# Mutants of a minibinder against ChaB

A lone tyrosine projects from one helix of ChaB, a cation transport regulator from Gammaproteobacteria, beside a patch of alanine and valine ringed by polar side chains. This surface was the target of an 82-residue helical minibinder. Nothing was measured at the bench: every structure and outcome here was computed.

Target sequence: MPYQDTNDLPDNVKHVLPEHAQAIYKEAFNSAWQQYRDPDDRRGDDSREETAHKVAWAAVKQSYRKGDDERWHKK

Starting binder: MLSEEEKERYIIRIIIIYAPKLVDYGEDLSDEQKERLEEELNKVLNEYKEAVKKGDESFKNDKVFEELKEDLKKAYEKVINQ

Modelled complex:
């Protein structure tokens, strides 16, 4: 299900991502959610939600890296 | 000339196009091939991000985003043909 606000993101995402990265996560998740509506468009055994989360994390990792404090920081 | 708001929007759109390609193309690859895939896709991504930062007005036309998709596909083909 798409997220309207970054506040609606899962707690584990909000707790580790800075505000800008949360915005990227939300936009990438919602875009992937729409793109992978049809199960035939998904590779492997992942659900629509799992696929959208994988894409959202890939988008965040492009610009952010997990630090020693378990929080994500801009590269 | 692109406004700062337009630049930010186009950079996000570029990232959103890139991320599913990394996931989909990497699905059946070895760990070594996935690492090379990420490197090659990031080269394409950074080229487009830099063009946006320089104010390239081609981003006002959706055609540039189709070109991005094709360049990402070519980068993938380079990885699997090596």
């Amino acid at each position: 299900m798409p997220y309207q606000d970054t506040n609606d993101l899962p707690d584990n995402v909000k707790h580790v991502l800075p505000e800008h990265a949360q915005a990227i996560y939300k936009e990438a998740f919602n875009s992937a959610w729409q793109q992978y509506r049809d199960p035939d468009d998904r590779r492997g055994d992942d659900s629509r939600e799992e696929t959208a989360h994988k894409v959202a994390w890939a988008a965040v990792k492009q610009s952010y890296r997990k630090g020693d404090d378990e929080r994500w920081h801009k590269k | 000339m692109l406004s700062e708001e337009e630049k930010e929007r186009y950079i996000i759109r570029i990232i959103i196009i890139y991320a599913p390609k990394l996931v989909d193309y990497g699905e059946d690859l070895s760990d070594e091939q996935k690492e090379r895939l990420e490197e090659e896709l990031n080269k394409v991504l950074n080229e487009y991000k830099e063009a946006v930062k320089k104010g390239d007005e081609s981003f006002k036309n959706d055609k540039v985003f189709e070109e991005l998709k094709e360049d990402l596909k070519k980068a993938y083909e380079k990885v699997i043909n090596q």

The binder laid its first helix across the patch, while the following loop reached target Arg43 and the second helix reached target Gln62. Each mutant was made from, and compared with, the best binder so far, called the baseline.

1. Ile16→Val and Tyr18→His changed two first-helix residues, the former resting on target Glu27 and Ala28, the latter on Gln62. Predicted affinity held, and the baseline stayed. The binder adopted a different pose, with Val16 against target Ala28, Ser31, Ala32, Gln35 and Val55 and His18 disengaged, so the tie need not mean these side chains were interchangeable.

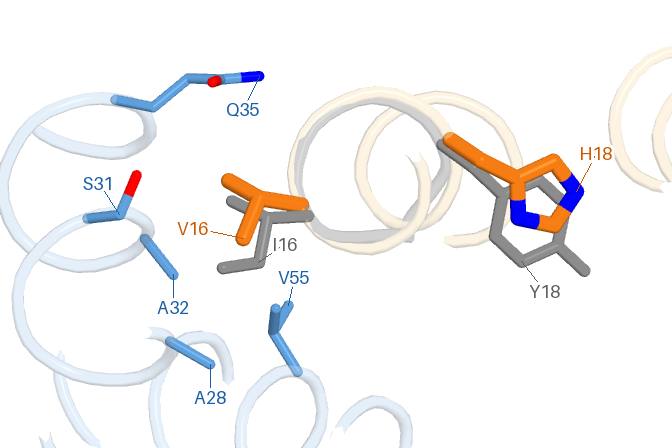
Ile16→Val and Tyr18→His are overlaid near target Ala28, Ser31 and Val55, with old side chains gray, new ones orange and target residues blue. In every panel, a dashed line is a polar contact in that particular model; the text goes by what most predictions agree on, which may be fewer bonds.

2. Ala19→Gly removed a first-helix methyl group seated on target Val55, Ala58 and Ala59. On its own, it appeared to disfavor modelled binding strongly. No reliable pose emerged. Glycine probably left a gap and made the helix less stable.

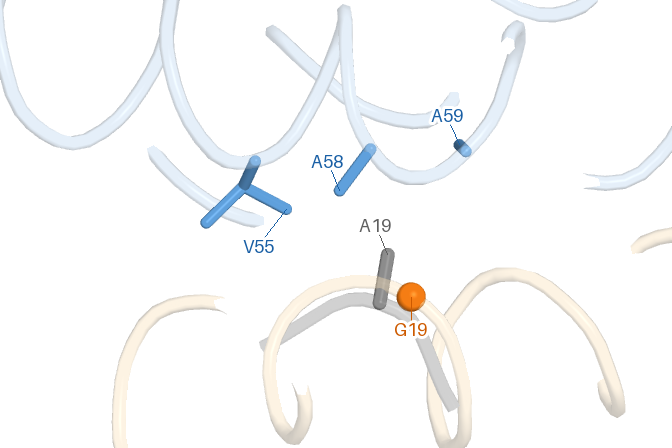
Ala19→Gly is overlaid beside target Val55, Ala58 and Ala59.

3. Ile16→Phe, Ala19→Met and Pro20→Thr altered the middle of the first helix, which covered target Glu27, Ala28, Tyr36 and the Val55 patch. Engagement was predicted to be severely impaired. The binder could not be placed with confidence; crowding was plausible, but no single mutation could be blamed.

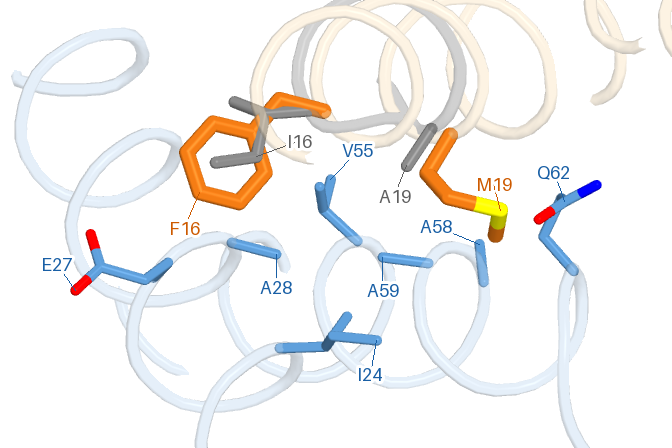
Ala19→Met and Ile16→Phe are overlaid near target Glu27, Ala28, Val55 and Ala59.

4. Ala19→Met alone lengthened the side chain facing target Val55, Ala58 and Ala59. In silico, it lowered affinity. Met19 lay on target Lys54, Val55 and Ala58 in a shifted pose, and binder Tyr18 and Leu45 left target Gln62. Methionine apparently needed more room than the original pose offered.

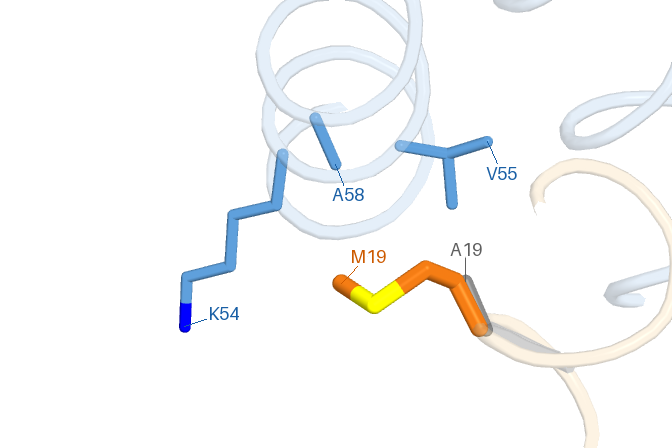
Ala19→Met is overlaid beside target Lys54, Val55 and Ala58.

5. Glu8→His, Tyr18→Ser and Leu45→Tyr replaced a hydrogen-bond partner of target His20 and two residues leaning on target Gln62. The modelled complex seemed much more loosely bound. The binder lay differently, with His8 at target Tyr36, Asp41 and Arg43, Tyr45 bonded to target Ser31, and Ser18 free. Losing the original contacts together may have unseated it.

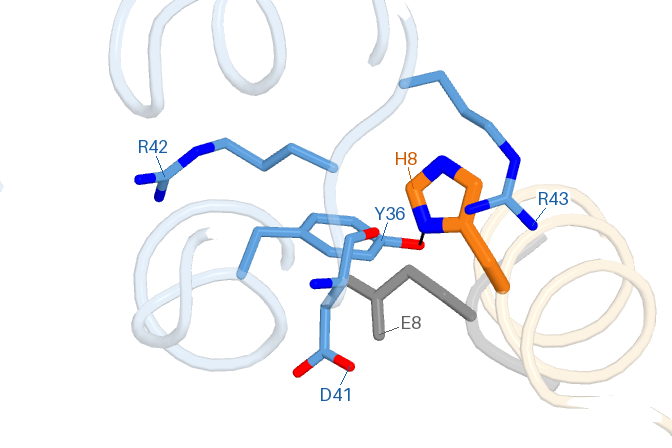
Glu8→His is overlaid near target Tyr36, Asp41 and Arg43.

6. Ile12→Trp and Ala19→Leu enlarged a first-helix residue grazing target Glu27 and the alanine on the Val55 patch. The affinity prediction came back sharply down. No dependable pose was found. Leucine may have crowded the patch, though tryptophan's share was unknown.

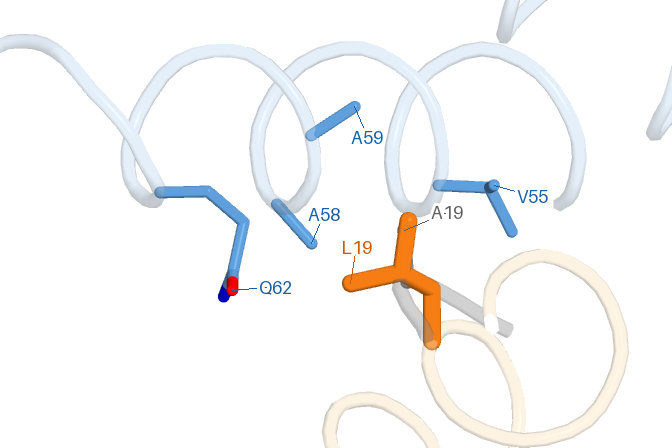
Ala19→Leu is shown with target Val55, Ala58, Ala59 and Gln62.

7. Asn46→Ser shortened a second-helix residue that only brushed target Gln62. As a result, predicted affinity decreased. Ser46 made no lasting contact, and binder Glu27 came near the like-charged target Asp46, but the contacts did not clearly explain the loss.

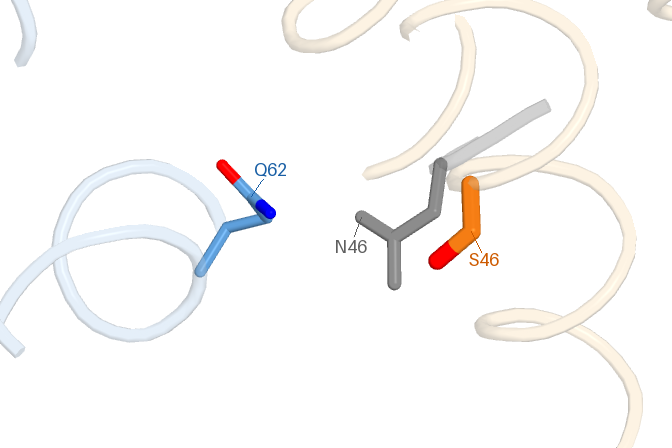
Asn46→Ser is shown with target Gln62.

8. Ile16→Ser, Glu27→Asp and Lys69→Ala changed the isoleucine on target Glu27 and Ala28, a loop residue against target Arg43, and a third-helix lysine outside the interface. Together they appeared to disfavor computed binding heavily. The pose was unresolved, perhaps because serine could not replace isoleucine's hydrophobic cover.

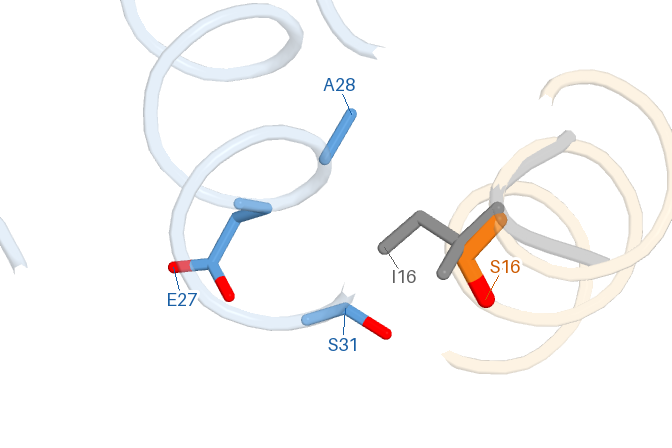
Ile16→Ser is overlaid near target Glu27, Ala28 and Ser31.

9. Tyr18→Phe took the hydroxyl off the ring lying against target Gln62. Engagement was predicted to be preserved, and the baseline was unchanged. Phe18 kept that contact, suggesting the hydroxyl was dispensable, although binder Lys49 lost its hydrogen bond to the same glutamine.

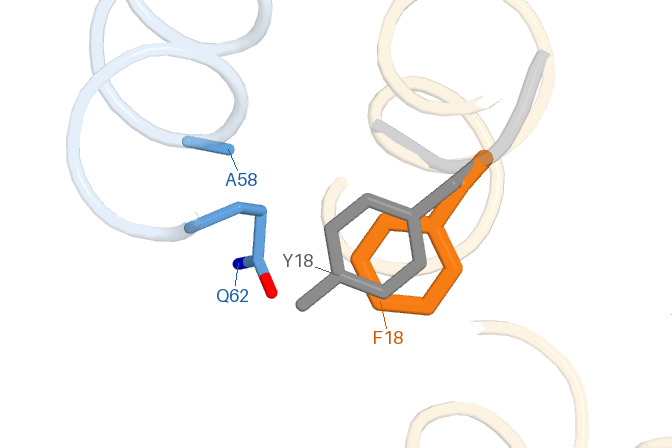
Tyr18→Phe is shown with target Ala58 and Gln62.

10. Ile16→Val trimmed the residue on target Glu27 and Ala28, and Lys49→Leu replaced a second-helix hydrogen-bond donor to target Gln62. In silico, the pair lowered affinity. The pose slid, taking Val16 to target Ser31 and Val55, while Leu49 hardly reached the glutamine. Both Val16 mutants had moved, hinting that isoleucine helped set the helix's position.

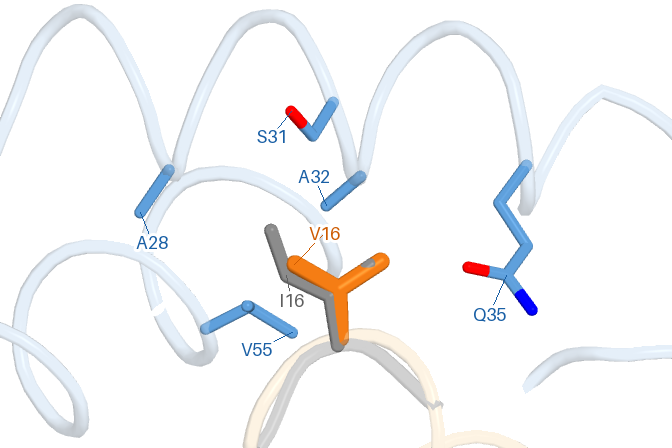
Ile16→Val is overlaid near target Ala28, Ser31 and Val55.

11. Asp24→Glu extended a first-helix acid that touched and hydrogen-bonded to target Tyr36. The modelled complex seemed more tightly bound, and this mutant became the baseline. Glu24 kept the bond. Its extra methylene may have eased the geometry, though no new favorable contact accounted for the gain.

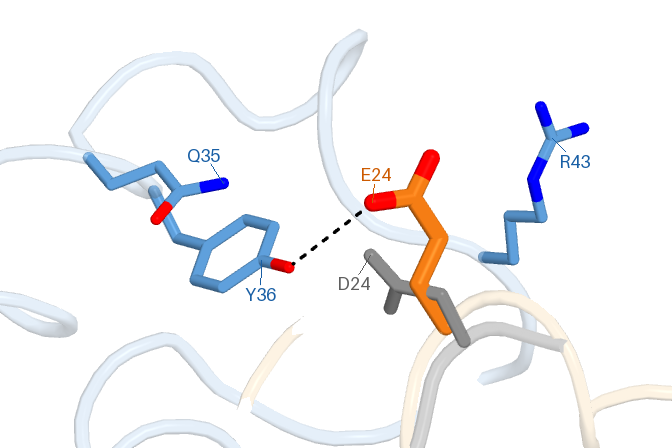
Asp24→Glu is shown with target Gln35, Tyr36 and Arg43.

12. Ile12→Leu reshaped the residue grazing target Glu27, and Glu70→Lys reversed a third-helix charge with no target partner. The affinity prediction came back up, and both were carried forward. Leu12 settled against target Ile24 and Glu27, Lys70 stayed free, and binder Glu8 lost its bond to target His20. Better hydrophobic fit was the likelier cause, though neither mutation was tested alone.

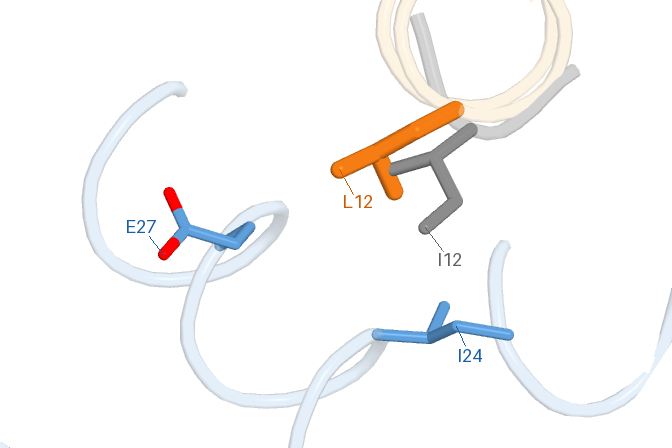
Ile12→Leu is shown with target Ile24 and Glu27.

13. Pro20→Lys and Lys49→Ile replaced the proline on target Tyr36 and Val55 and the lysine bonded to target Gln62. Predicted affinity held, so neither was kept. Lys20 hydrogen-bonded to target Ser31 and Gln35 and still touched Val55, whereas Ile49 lost contact. A gain and a loss may have cancelled.

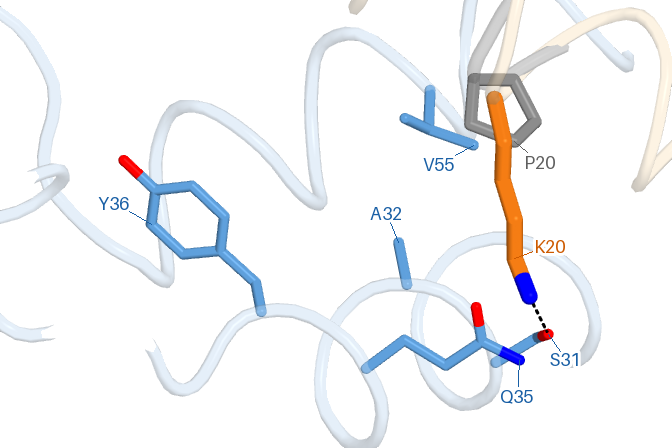
Pro20→Lys is shown with target Ser31, Gln35, Tyr36 and Val55.

14. Ala19→Met, now alongside binder Leu12, Glu24 and Lys70, again replaced the methyl on target Val55, Ala58 and Ala59. Taken alone, it appeared to disfavor modelled binding strongly. No trustworthy pose remained, consistent with too little space between the helices.

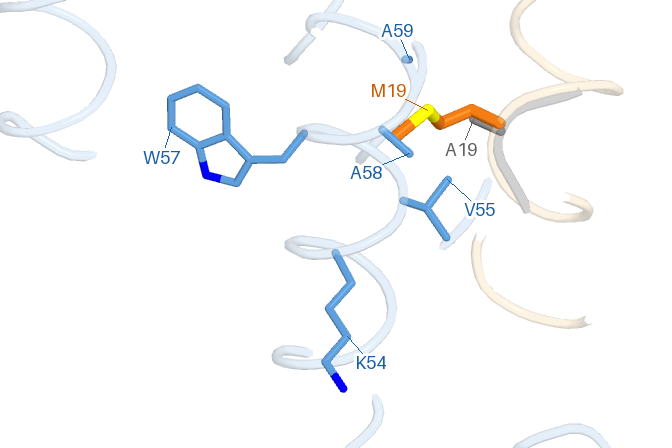
Ala19→Met is overlaid near target Lys54, Val55, Ala58 and Ala59.

15. Ile15→Ser, Pro20→Met and Leu45→Asn changed residues lying, respectively, on target Ala59, on Tyr36 and Val55, and on Gln62. Engagement was predicted to be enhanced, and all three entered the baseline. Ser15 and Asn45 both hydrogen-bonded to target Gln62, while Met20 spread over target Ala32, Gln35, Tyr36 and Val55, its backbone bonding to the tyrosine. Binder Glu27 gained a salt bridge to target Lys54 as binder Asp28 lost one to target Arg43. Polar partners probably suited the glutamine's amide, and a flexible nonpolar chain the surface beside the tyrosine, but the credit could not be divided.

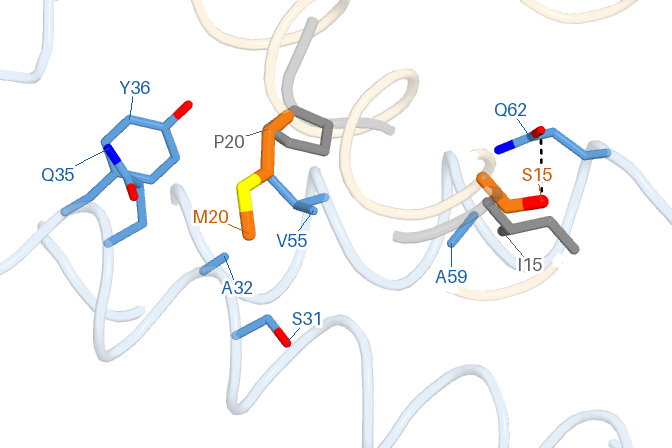
Pro20→Met and Ile15→Ser are shown with target Ala32, Tyr36, Val55 and Gln62.

16. Ser15→Ala removed a hydroxyl bonded to target Gln62, and Val23→Ala cut back a first-helix contact with target Lys54 and Val55. In silico, they lowered affinity greatly. Ala15 kept only its backbone bond, Ala23 scarcely met the valine, and binder Met20 and Glu24 no longer pressed on target Tyr36. Weakening two supports at once probably loosened the helix.

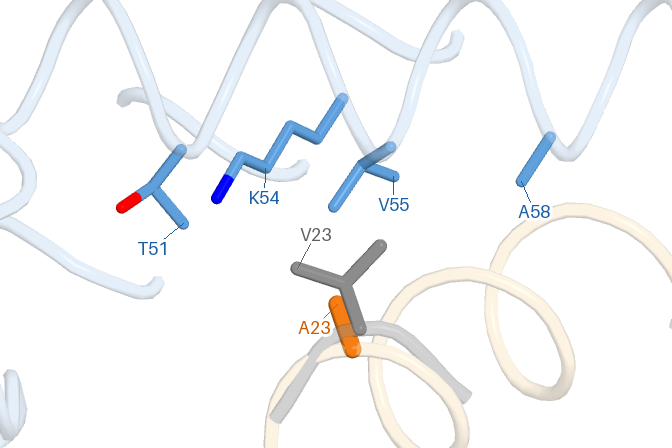
Val23→Ala is shown with target Thr51, Lys54, Val55 and Ala58.

17. Met20→Tyr, Glu27→Asp and Lys49→Thr replaced the methionine beside target Tyr36, the loop acid bridging to target Lys54, and a donor to target Gln62. The modelled complex seemed far more loosely bound. Tyr20 hydrogen-bonded to target Ser31 and Ala32, but binder Asp27 and Thr49 disengaged, and binder Ser15 and Glu24 lost their hydrogen bonds. The rigid ring may have displaced its neighbors while the shorter side chains fell out of reach.

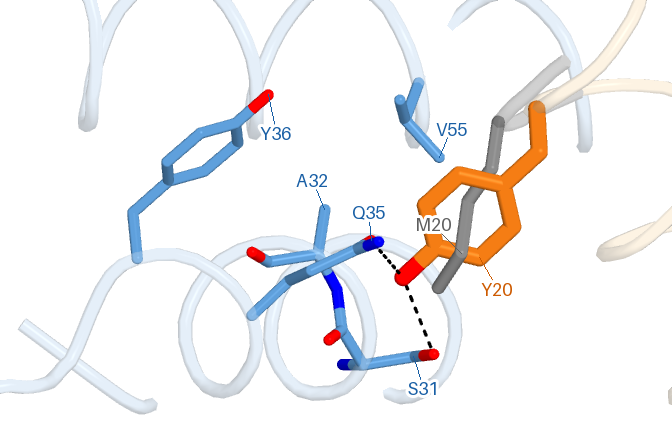
Met20→Tyr is shown with target Ser31, Ala32, Gln35 and Tyr36.

18. Ala19→Leu and Leu22→Phe added bulk at the alanine on the target's Val55 patch and at a first-helix residue skimming target Ala58. The affinity prediction came back steeply down. No convincing pose emerged, as with the earlier Leu19 mutant, again suggesting crowding without isolating the cause.

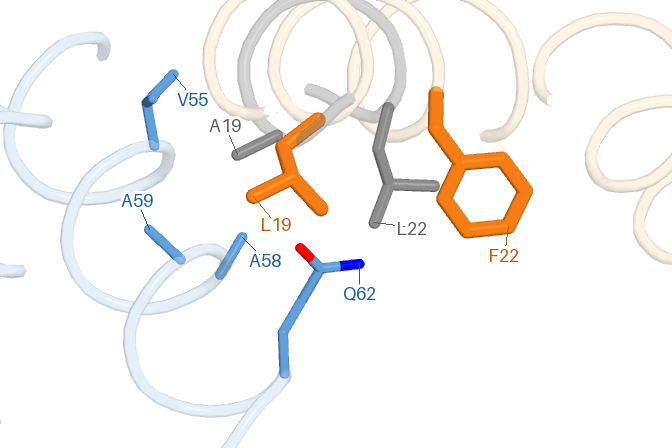
Ala19→Leu and Leu22→Phe are shown with target Val55, Ala58 and Ala59.

19. Glu4→Asp shortened a first-helix acid with no steady partner, and Ala19→Gly removed the methyl on target Val55, Ala58 and Ala59. Predicted affinity decreased greatly. Gly19 only grazed those three residues, and binder Met20 lost its hold on target Tyr36. Glycine was the probable cause, given its effect alone in mutant 2.

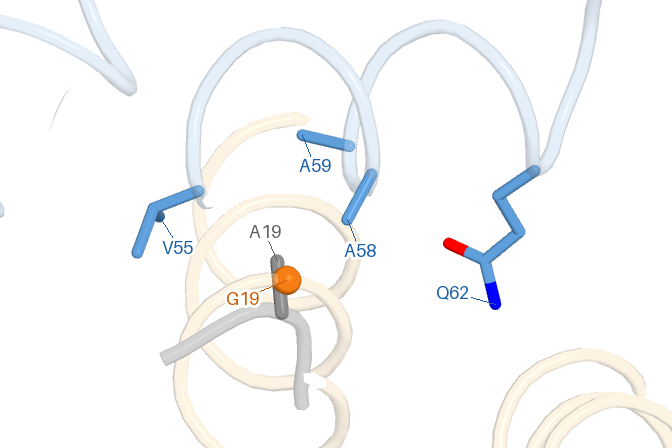
Ala19→Gly is shown with target Val55, Ala58, Ala59 and Gln62.

The best design was mutant 15, carrying Ile12→Leu, Ile15→Ser, Pro20→Met, Asp24→Glu, Leu45→Asn and Glu70→Lys. It was predicted to bind far better than the starting binder, with a confidently modelled interface.

Final binder: MLSEEEKERYILRISIIYAMKLVEYGEDLSDEQKERLEEELNKVNNEYKEAVKKGDESFKNDKVFEELKKDLKKAYEKVINQ

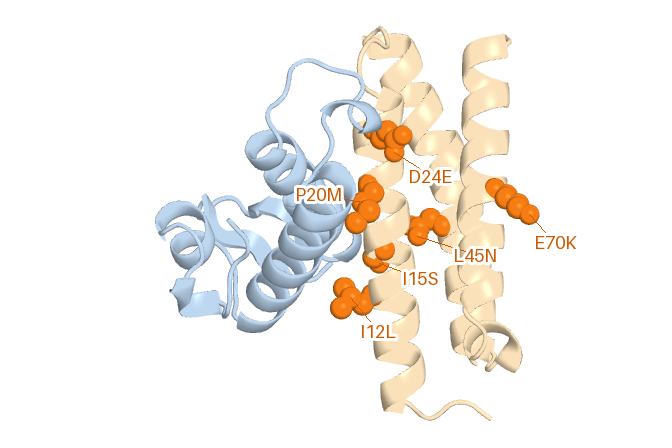
The final complex shows the target in pale blue and the binder in pale orange, with side chains that differ from the start as orange spheres.

Against ChaB, the predictions favored a helix lying close on target Val55, Ala58 and Ala59, with alanine at binder position 19; every mutant carrying glycine, leucine or methionine there fared worse. Around it they favored aliphatic side chains, although these were judged only in combinations: Leu12 on target Ile24, Ile16 on target Ala28, Met20 between target Tyr36 and Val55, and Val23 on target Lys54 and Val55.

At the rim, they favored polar groups with enough reach: glutamate at binder position 24 for target Tyr36, binder Glu27 for target Lys54, and binder Ser15, Asn45 and Lys49 around target Gln62, beside either tyrosine or phenylalanine at binder position 18. They disfavored shortening binder Asn46, and combinations that shrank binder Val23 or Glu27 or put aromatic rings at positions 12, 16, 20 or 22. Most consistently, they disfavored changing the size of Ala19.